# Editing a minibinder against a Bacillaceae PRD domain

An aspartate sits on a loop of the target, holding a negative charge right beside a greasy leucine. Around this pair, helices present tyrosines, histidines and more leucines. The target is a PRD domain-containing protein from Bacillaceae, possibly just one domain of it, and the binder is an 82-residue miniprotein. None of these binders has been made or tested, so all structures and binding effects are predictions.

Target sequence: MRLKKVLNNNAVLVTDGDGEKVAFGAGIAYGMRKNDLIHFQKVEKLFVMKENEKLQQLLSRIPEEHFIISEEIISYAEQYLGSKLSEHIHLALTDHVSYTIDRIKQGIHLKNDLLNEIKILYSKEYEIGLWAINRMKEKCNIEVTVDEAAYIALHIHTMRLQEDE

Starting binder: SREREAVRNIRELLMENPDDVTLEEVERQVREEVDDEEKREEALDIVRRVFRDVDRSISREERLPLFDLLAELLARILERSQ

Structure prediction before any mutation:
């Protein structure tokens, strides 16, 4: 895979015989120039998705830590649920997580008026949301209420590929 | 059924213009399509509670999961047996 564009220190746009991909890994862009062969050992995740241009834009403007947190949440969710989520989740959840972290750092804490309904209807996703807010607290040193777990649960539920519920 | 059609129509209203749809538009649709008074009042209550969160949300990506929840809650209210 050859480097096409640097997105940040840990993310690059690459190309091969199959098309364009986003490669993510610690220090993957260091010392690299356009058309260089990437260091495959540094590739931690490889993204091939229809909304690849939107993913590139997102990775260029948000803190890298927010994407890392979101990807951890997605991996945990897929393991907990035993199934893959829509590939759109990488955009939707990352954008939400980044927005949530920024909002909380500005002192804005939302109340979810539907918390009880979400806990009952989407109990698996709510449990994933509880795990997710603890991860956000640890990585960003912020206070995150269970209202935010409910919002995360909604995003996860919407992206489930099993439509026979 | 009439109830299933009502849920579908309300979902279409929410999803076709998620940035622009208003509480008043959805309330009007519920009043027009739900004949049972008890179900209508429950549906209106849920709509109002969802829109409290929607009014604080500023992006389509944040509104769509809330609208999916609303459609699910409305289906449970409107399609339940007496």
């Amino acid at each position: 895979m050859r480097l096409k564009k640097v997105l940040n220190n840990n993310a690059v746009l690459v190309t091969d015989g199959d098309g364009e991909k986003v490669a993510f890994g610690a220090g993957i862009a260091y010392g690299m120039r356009k058309n260089d062969l990437i260091h495959f050992q540094k590739v931690e995740k490889l993204f091939v998705m229809k909304e690849n241009e939107k993913l590139q834009q997102l990775l260029s403007r948000i803190p890298e830590e927010h994407f890392i947190i979101s990807e951890e949440i997605i991996s945990y969710a897929e393991q907990y649920l035993g199934s893959k989520l829509s590939e759109h989740i990488h955009l939707a959840l990352t954008d939400h997580v980044s927005y949530t972290i920024d909002r909380i750092k500005q002192g804005i804490h939302l109340k979810n008026d539907l918390l009880n309904e979400i806990k009952i209807l989407y109990s698996k996703e709510y449990e994933i949301g509880l795990w997710a807010i603890n991860r956000m607290k640890e990585k960003c040193n912020i206070e995150v209420t269970v209202d935010e777990a409910a919002y995360i649960a909604l995003h996860i539920h919407t992206m489930r590929l099993q439509e026979d519920e | 059924s009439r109830e299933r059609e009502a849920v579908r129509n309300i979902r279409e209203l929410l999803m076709e213009n998620p940035d622009d749809v208003t509480l008043e538009e959805v309330e009007r649709q519920v009043r027009e399509e739900v004949d049972d008074e008890e179900k209508r009042e429950e549906a209106l209550d849920i709509v109002r509670r969802v829109f409290r969160d929607v009014d604080r949300s500023i992006s389509r990506e944040e509104r769509l999961p809330l609208f999916d929840l609303l459609a699910e809650l409305l289906a449970r209210i409107l399609e339940r047996s007496q």

At the start, the binder's helix 3 lies along the target's Asp113 and Leu114, while helix 4 covers a stretch from the target's His96 to Leu121. Every target residue named here is numbered 88 or higher, and lower numbers belong to the binder. Each round edits the parent, the best design so far, and only a predicted gain replaces it.

## Round 1: Leu73→Phe

Leu73→Phe gives a large predicted loss. On helix 4, both side chains rest against the target's Glu117 and Leu121, so the ring finds no new partner. Elsewhere, Glu72 gains a hydrogen bond to Tyr122 while Asp68 loses one to Thr158. The extra bulk may be shifting how the helix sits.

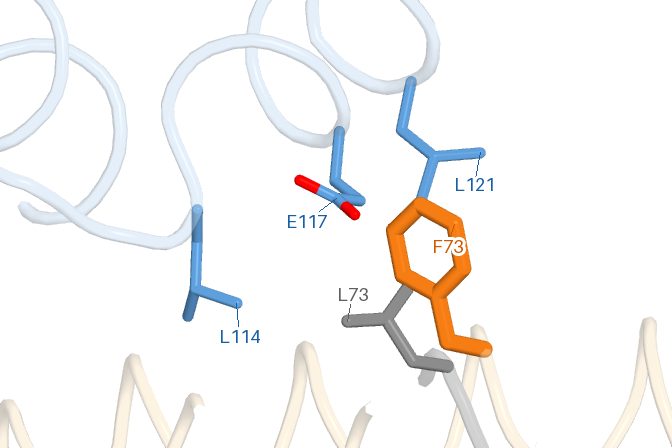
Leu73→Phe, with the old side chain in gray, the new one in orange and the target's Leu114, Glu117 and Leu121 in blue. In every panel, a dashed line is a polar contact in that particular model; the text follows the consensus of the predictions, so the two can differ.

## Round 2: Ile58→Pro

Ile58→Pro brings a predicted gain and is carried forward. In the loop between helices 3 and 4, isoleucine only grazes the target's Tyr99, whereas proline settles against it. Nearby Arg56 picks up Leu110 and a hydrogen bond to Tyr151. Proline restricts the backbone, which may hold the loop in a shape that suits this surface.

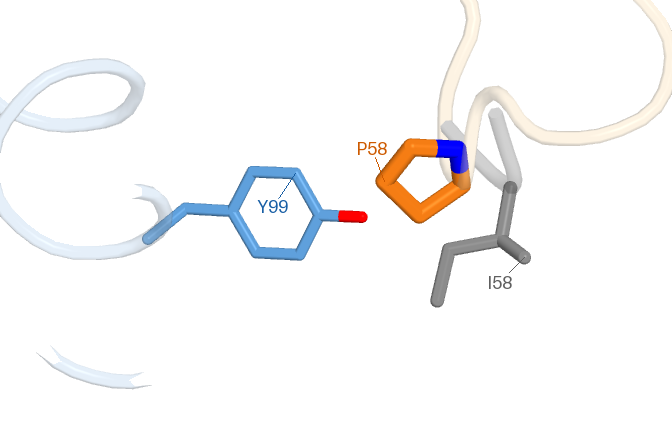
Ile58→Pro beside the target's Tyr99.

## Round 3: Leu66→Met, Asp68→Gly and Leu73→Phe

Together, Leu66→Met, Asp68→Gly and Leu73→Phe produce a large predicted loss. Met66 reaches the target's Leu114 and Leu154, where leucine only skims the latter. Gly68 gives up a faint contact with Thr158 and may loosen helix 4. Phe73 again meets Glu117 and Leu121, and its earlier result makes it a plausible suspect.

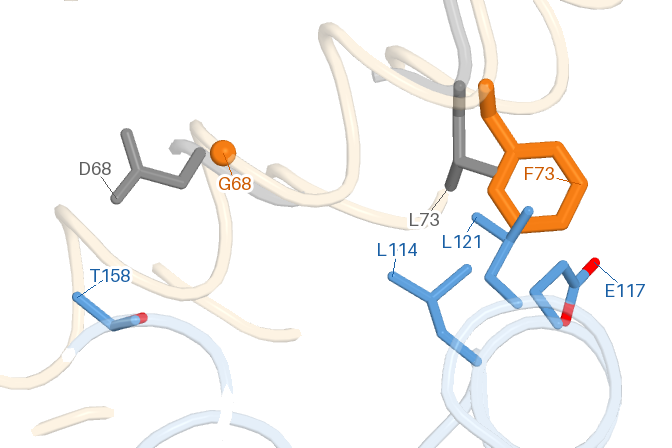
Leu73→Phe and Asp68→Gly with the target's Leu114, Glu117, Leu121 and Thr158.

## Round 4: Leu69→Tyr and Arg76→Phe

A large predicted loss follows Leu69→Tyr and Arg76→Phe. Leu69 lies among the target's Leu114, Ile118, Tyr122 and Leu154, and tyrosine keeps those neighbours while bringing more bulk and a hydroxyl. Farther along helix 4, Phe76 loses the arginine's contact with Leu121. Either crowding or lost packing could be responsible.

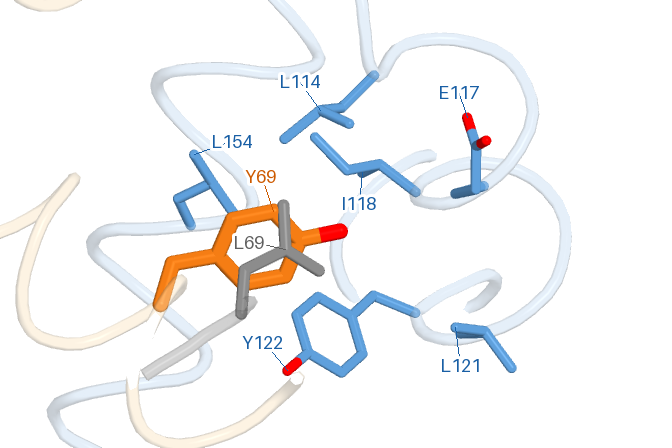
Leu69→Tyr among the target's Leu114, Ile118, Tyr122 and Leu154.

## Round 5: Ser57→Phe

Ser57→Phe leaves the prediction about level, so the parent stays. The loop serine has no steady partner, while phenylalanine lies against the target's Tyr99, Leu110 and Tyr151. These look like good company for an aromatic ring, and the contacts don't explain why no gain follows.

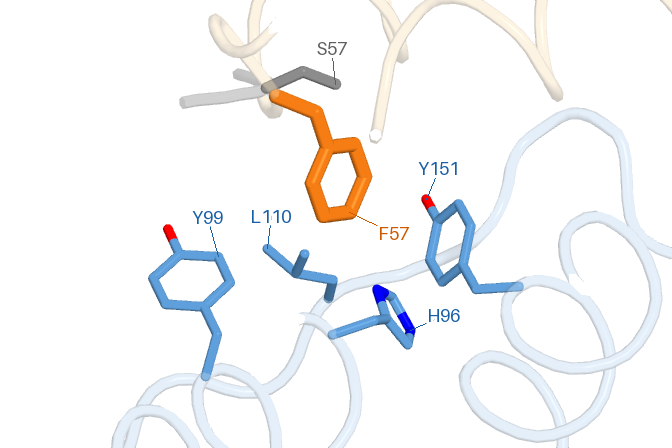
Ser57→Phe near the target's His96, Tyr99, Leu110 and Tyr151.

## Round 6: Arg49→Gln

For Arg49→Gln, the result is a predicted loss. From helix 3, arginine hydrogen-bonds to the backbone of the target's Asp113, leans on Leu114 and forms a salt bridge with Glu117. Glutamine keeps only the Leu114 contact, which suggests that arginine's reach and positive charge matter here.

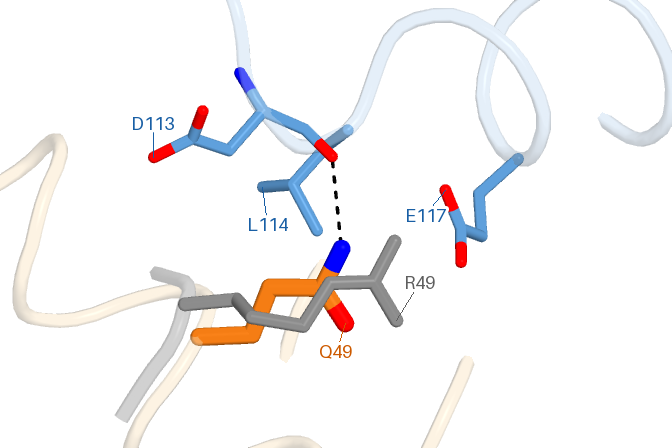
Arg49→Gln facing the target's Asp113, Leu114 and Glu117.

## Round 7: Arg49→Glu, Asp68→Thr and Glu72→Gly

Combining Arg49→Glu, Asp68→Thr and Glu72→Gly causes a large predicted loss. Glu49 loses both of the arginine's polar links and puts a negative charge near the target's Asp113. Positions 68 and 72 make only glancing contacts before and after. Repulsion would fit the previous round, though a glycine within helix 4 could also cost something.

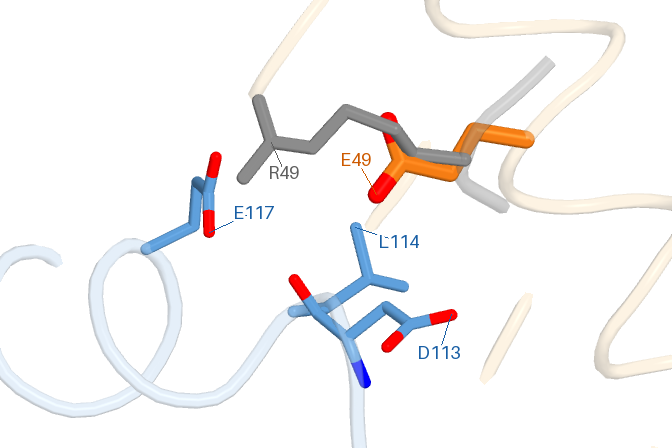
Arg49→Glu facing the target's Asp113, Leu114 and Glu117.

## Round 8: Val50→Trp, Leu69→Tyr and Glu72→Trp

Val50→Trp, Leu69→Tyr and Glu72→Trp add up to a large predicted loss. In the parent, Val50 touches the target's Leu114, Leu69 occupies the adjoining hydrophobic patch and Glu72 brushes Tyr122. The edited binder cannot be placed reliably, so its contacts are unknown. Three big aromatic side chains may simply be too much for this face.

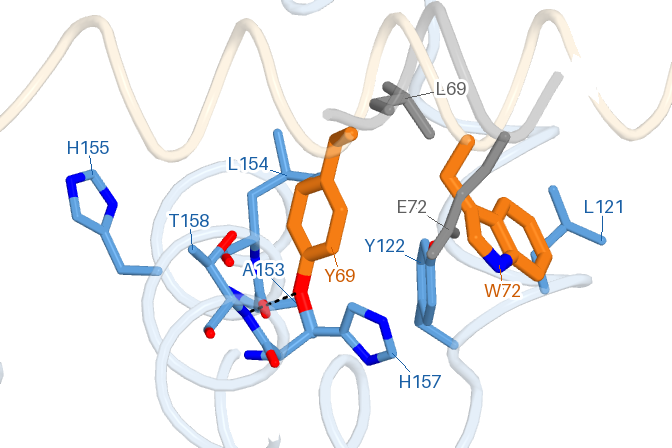
Leu69→Tyr and Glu72→Trp with the target's Leu121, Tyr122, Leu154 and His157.

## Round 9: Pro58→Asp and Glu72→Arg

Pairing Pro58→Asp with Glu72→Arg yields a large predicted loss. Asp58 adds a hydrogen bond to the target's Tyr99, and Arg72 sits more fully against Tyr122. However, Arg56 trades Leu110 and Tyr151 for a salt bridge with Asp113, and the binder's Asp53 ends up close to that same acid. Removing proline may undo the loop's arrangement, but neither edit is tried alone.

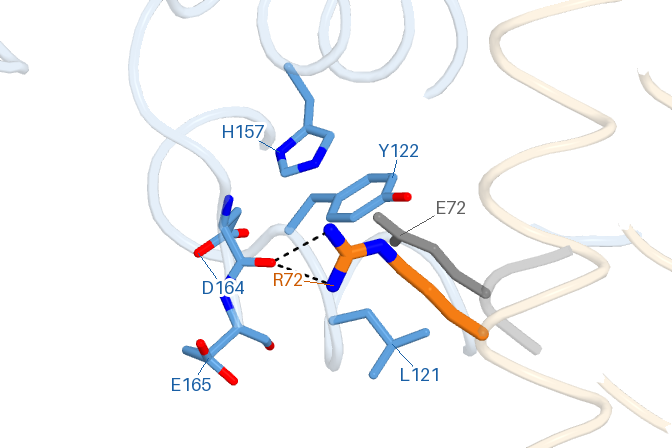
Glu72→Arg near the target's Leu121, Tyr122 and His157.

## Round 10: Asp53→Asn and Glu62→Met

Asp53→Asn and Glu62→Met earn a predicted gain, and both join the parent. On helix 3, Asn53 keeps the hydrogen bond to the target's Tyr151 and adds others to Asn112 and the backbone of Asp113. Unlike aspartate, an amide can donate hydrogen bonds as well as accept them.

On helix 4, Glu62 bonds to His96 and His155 but sits near the negative Asp95. Methionine instead nestles against Tyr151, Leu154 and His155. Meanwhile, Ser59 bonds to His96, Arg56 pairs with Asp113 and Pro58 moves from Tyr99 to Tyr151. Both edits remove negative charge facing a partly acidic site, and their shares of the gain cannot be separated.

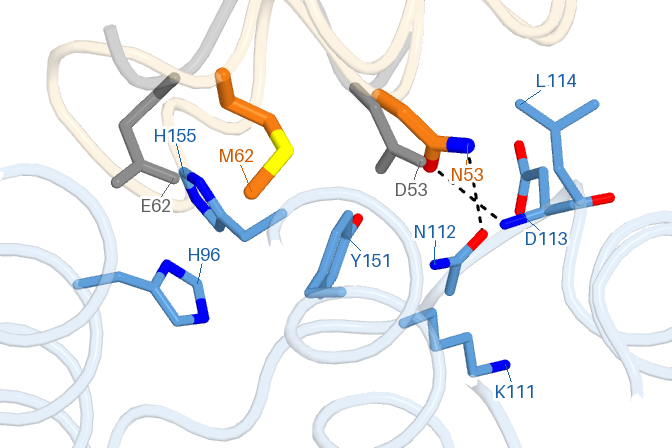
Asp53→Asn and Glu62→Met with the target's His96, Asn112, Asp113, Tyr151 and His155.

## Round 11: Val50→Phe and Arg56→Lys

With Val50→Phe and Arg56→Lys comes a large predicted loss. Phe50 meets the target's Leu114 just as valine does. Lys56 keeps the positive charge but loses the Leu110 packing and the Asp113 salt bridge, and Arg52 and Asn53 lose their bonds to Asp113 too. The shorter lysine, the bulkier ring or both may disturb this network.

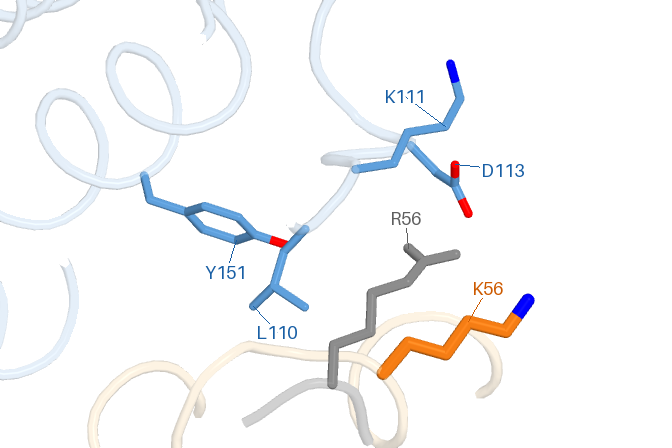
Arg56→Lys beside the target's Leu110, Lys111, Asp113 and Tyr151.

## Round 12: Ser57→Phe, Asp68→Val and Glu72→Asp

The prediction holds roughly steady after Ser57→Phe, Asp68→Val and Glu72→Asp, and none is kept. Phe57 spreads across the target's His96, Tyr99, Leu110 and Tyr151, Asp72 hydrogen-bonds to Tyr122, and Val68 stays peripheral. Against that, Ser59 lets go of His96 and Pro58 returns from Tyr151 to Tyr99, so the changes may cancel.

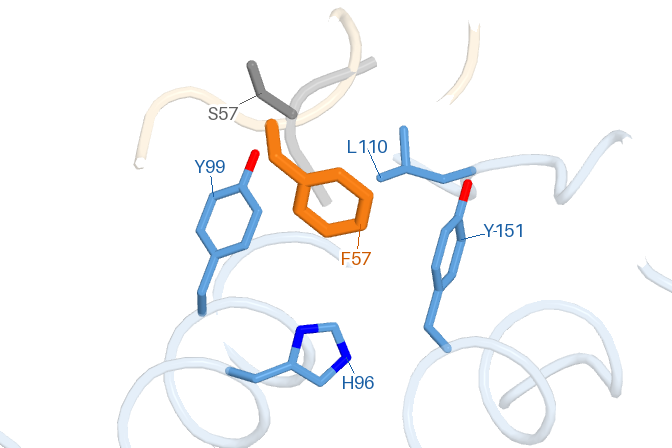
Ser57→Phe among the target's His96, Tyr99, Leu110 and Tyr151.

## Round 13: Arg52→Tyr, Pro58→Leu and Ser59→Leu

Arg52→Tyr, Pro58→Leu and Ser59→Leu lead to a large predicted loss. Tyr52 cannot keep the salt bridge to the target's Asp113. Both leucines find Leu110, but the serine's hydrogen bonds to His96 and His155 disappear, as do the bonds from Asn53 and Arg56 to Asp113. The greasy contacts seem a poor trade for polar links and a stiffer loop.

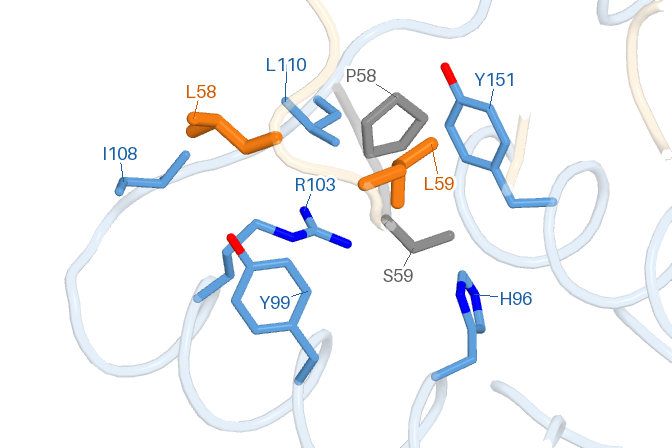
Pro58→Leu and Ser59→Leu, with the old binder laid onto the new pose, near the target's His96, Tyr99, Leu110 and Tyr151.

## Round 14: Val47→Ala

Val47→Ala is predicted to be about neutral and is not retained. Neither side chain makes lasting contact with the target from this spot on helix 3. Neighbouring Ile46 picks up Leu114, with no evident benefit.

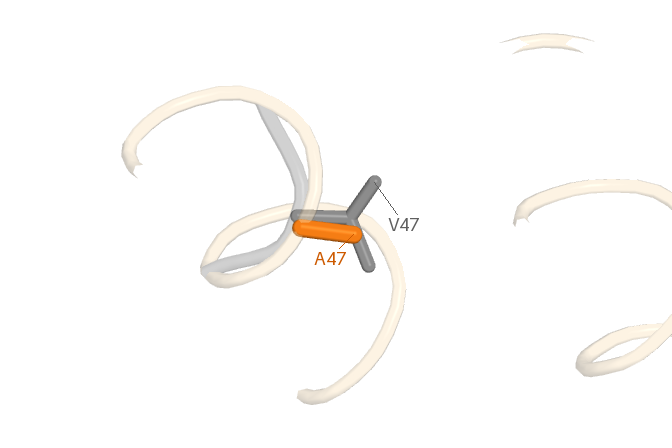
Val47→Ala, with no target residue close enough to be drawn.

## Round 15: Ser57→Phe

Tried alone on the current parent, Ser57→Phe makes essentially no predicted difference. Where serine skims the target's Tyr99 and Leu110, the ring engages both, plus His96 and Tyr151. As in round 12, Ser59 loses His96 and Pro58 leaves Tyr151. The ring may be taking over its neighbours' contacts, although that would not account for round 5.

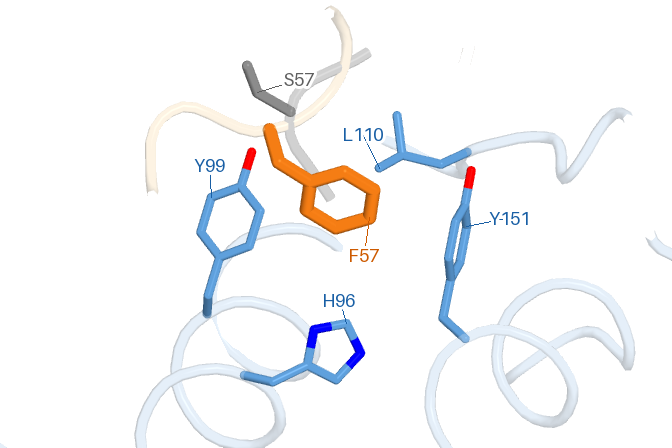
Ser57→Phe with the target's His96, Tyr99, Leu110 and Tyr151.

## Round 16: Arg56→Glu

The charge reversal Arg56→Glu brings a large predicted loss. Arginine lies on the target's Leu110 and pairs with Asp113, while glutamate merely grazes Leu110 and Lys111. Ser59 also loses His96. Arg49 forms its own salt bridge to Asp113, but this apparently cannot replace what Arg56 supplies.

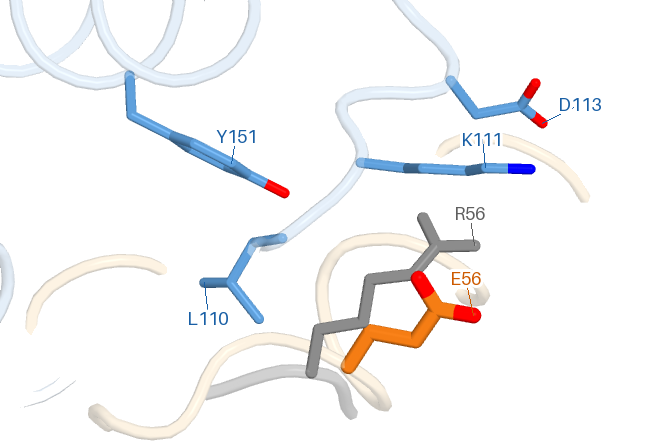
Arg56→Glu beside the target's Leu110, Lys111, Asp113 and Tyr151.

## Round 17: Pro18→Val, Asp68→Val and Leu69→Ala

Pro18→Val, Asp68→Val and Leu69→Ala deliver a predicted gain, and all three are kept. Position 18 lies in a loop with no steady target contact, and Val68 only brushes His157 and Thr158. Ala69 retains Tyr122 but gives up Leu114, Ile118 and Leu154.

Elsewhere, Pro58 gains Leu110 and a backbone hydrogen bond to the target's Arg103, and Asn53 settles against Tyr151. A smaller residue at 69 may let the binder reseat itself, but the edits arrive together and their own contacts don't explain the gain.

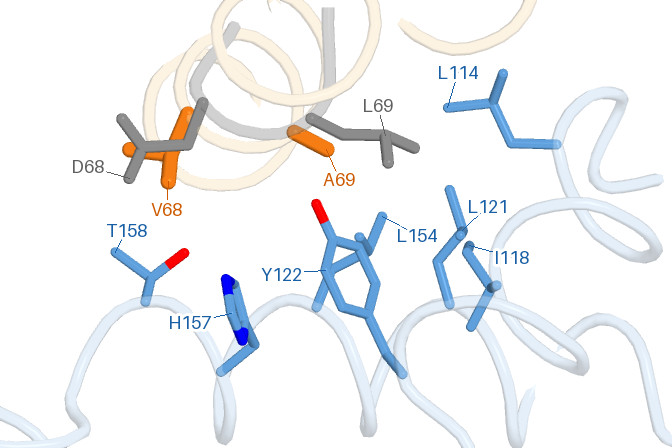
Leu69→Ala and Asp68→Val with the target's Leu114, Ile118, Tyr122, Leu154, His157 and Thr158.

## The resulting design

The design from round 17 is the best overall, with a large predicted gain over the start and a confidently modelled interface. It carries Pro18→Val, Asp53→Asn, Ile58→Pro, Glu62→Met, Asp68→Val and Leu69→Ala.

Final binder: SREREAVRNIRELLMENVDDVTLEEVERQVREEVDDEEKREEALDIVRRVFRNVDRSPSREMRLPLFVALAELLARILERSQ

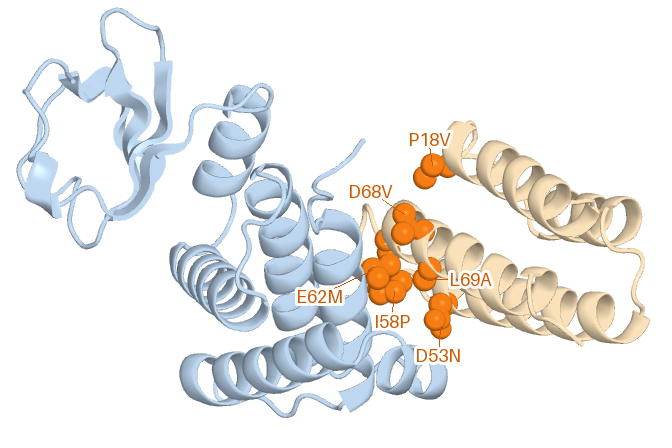
The whole final complex, with the target in pale blue, the binder in pale orange and the side chains that differ from the start as orange spheres.

## What this target wants from a binder

Around the target's Asp113 and Glu117, the predictions favor positive charge and hydrogen-bond donors. Single edits support arginine at binder positions 49 and 56, while the case for Arg52 and Asn53 rests on combined edits. In the binder's loop, they favor proline at 58, with Ser59 supplying a hydrogen bond to His96.

Along helix 4, the favored design uses nonpolar side chains of modest size: Met62 against Tyr151, Leu154 and His155, Ala69 against Tyr122, and Leu73 against Glu117 and Leu121.

The predictions argue against acids facing Asp113 and against phenylalanine at 73. Aromatics at 50 and 69 also look risky, though they appear only alongside other edits. Phenylalanine at 57 shows that touching more of the target does not by itself bring a predicted gain.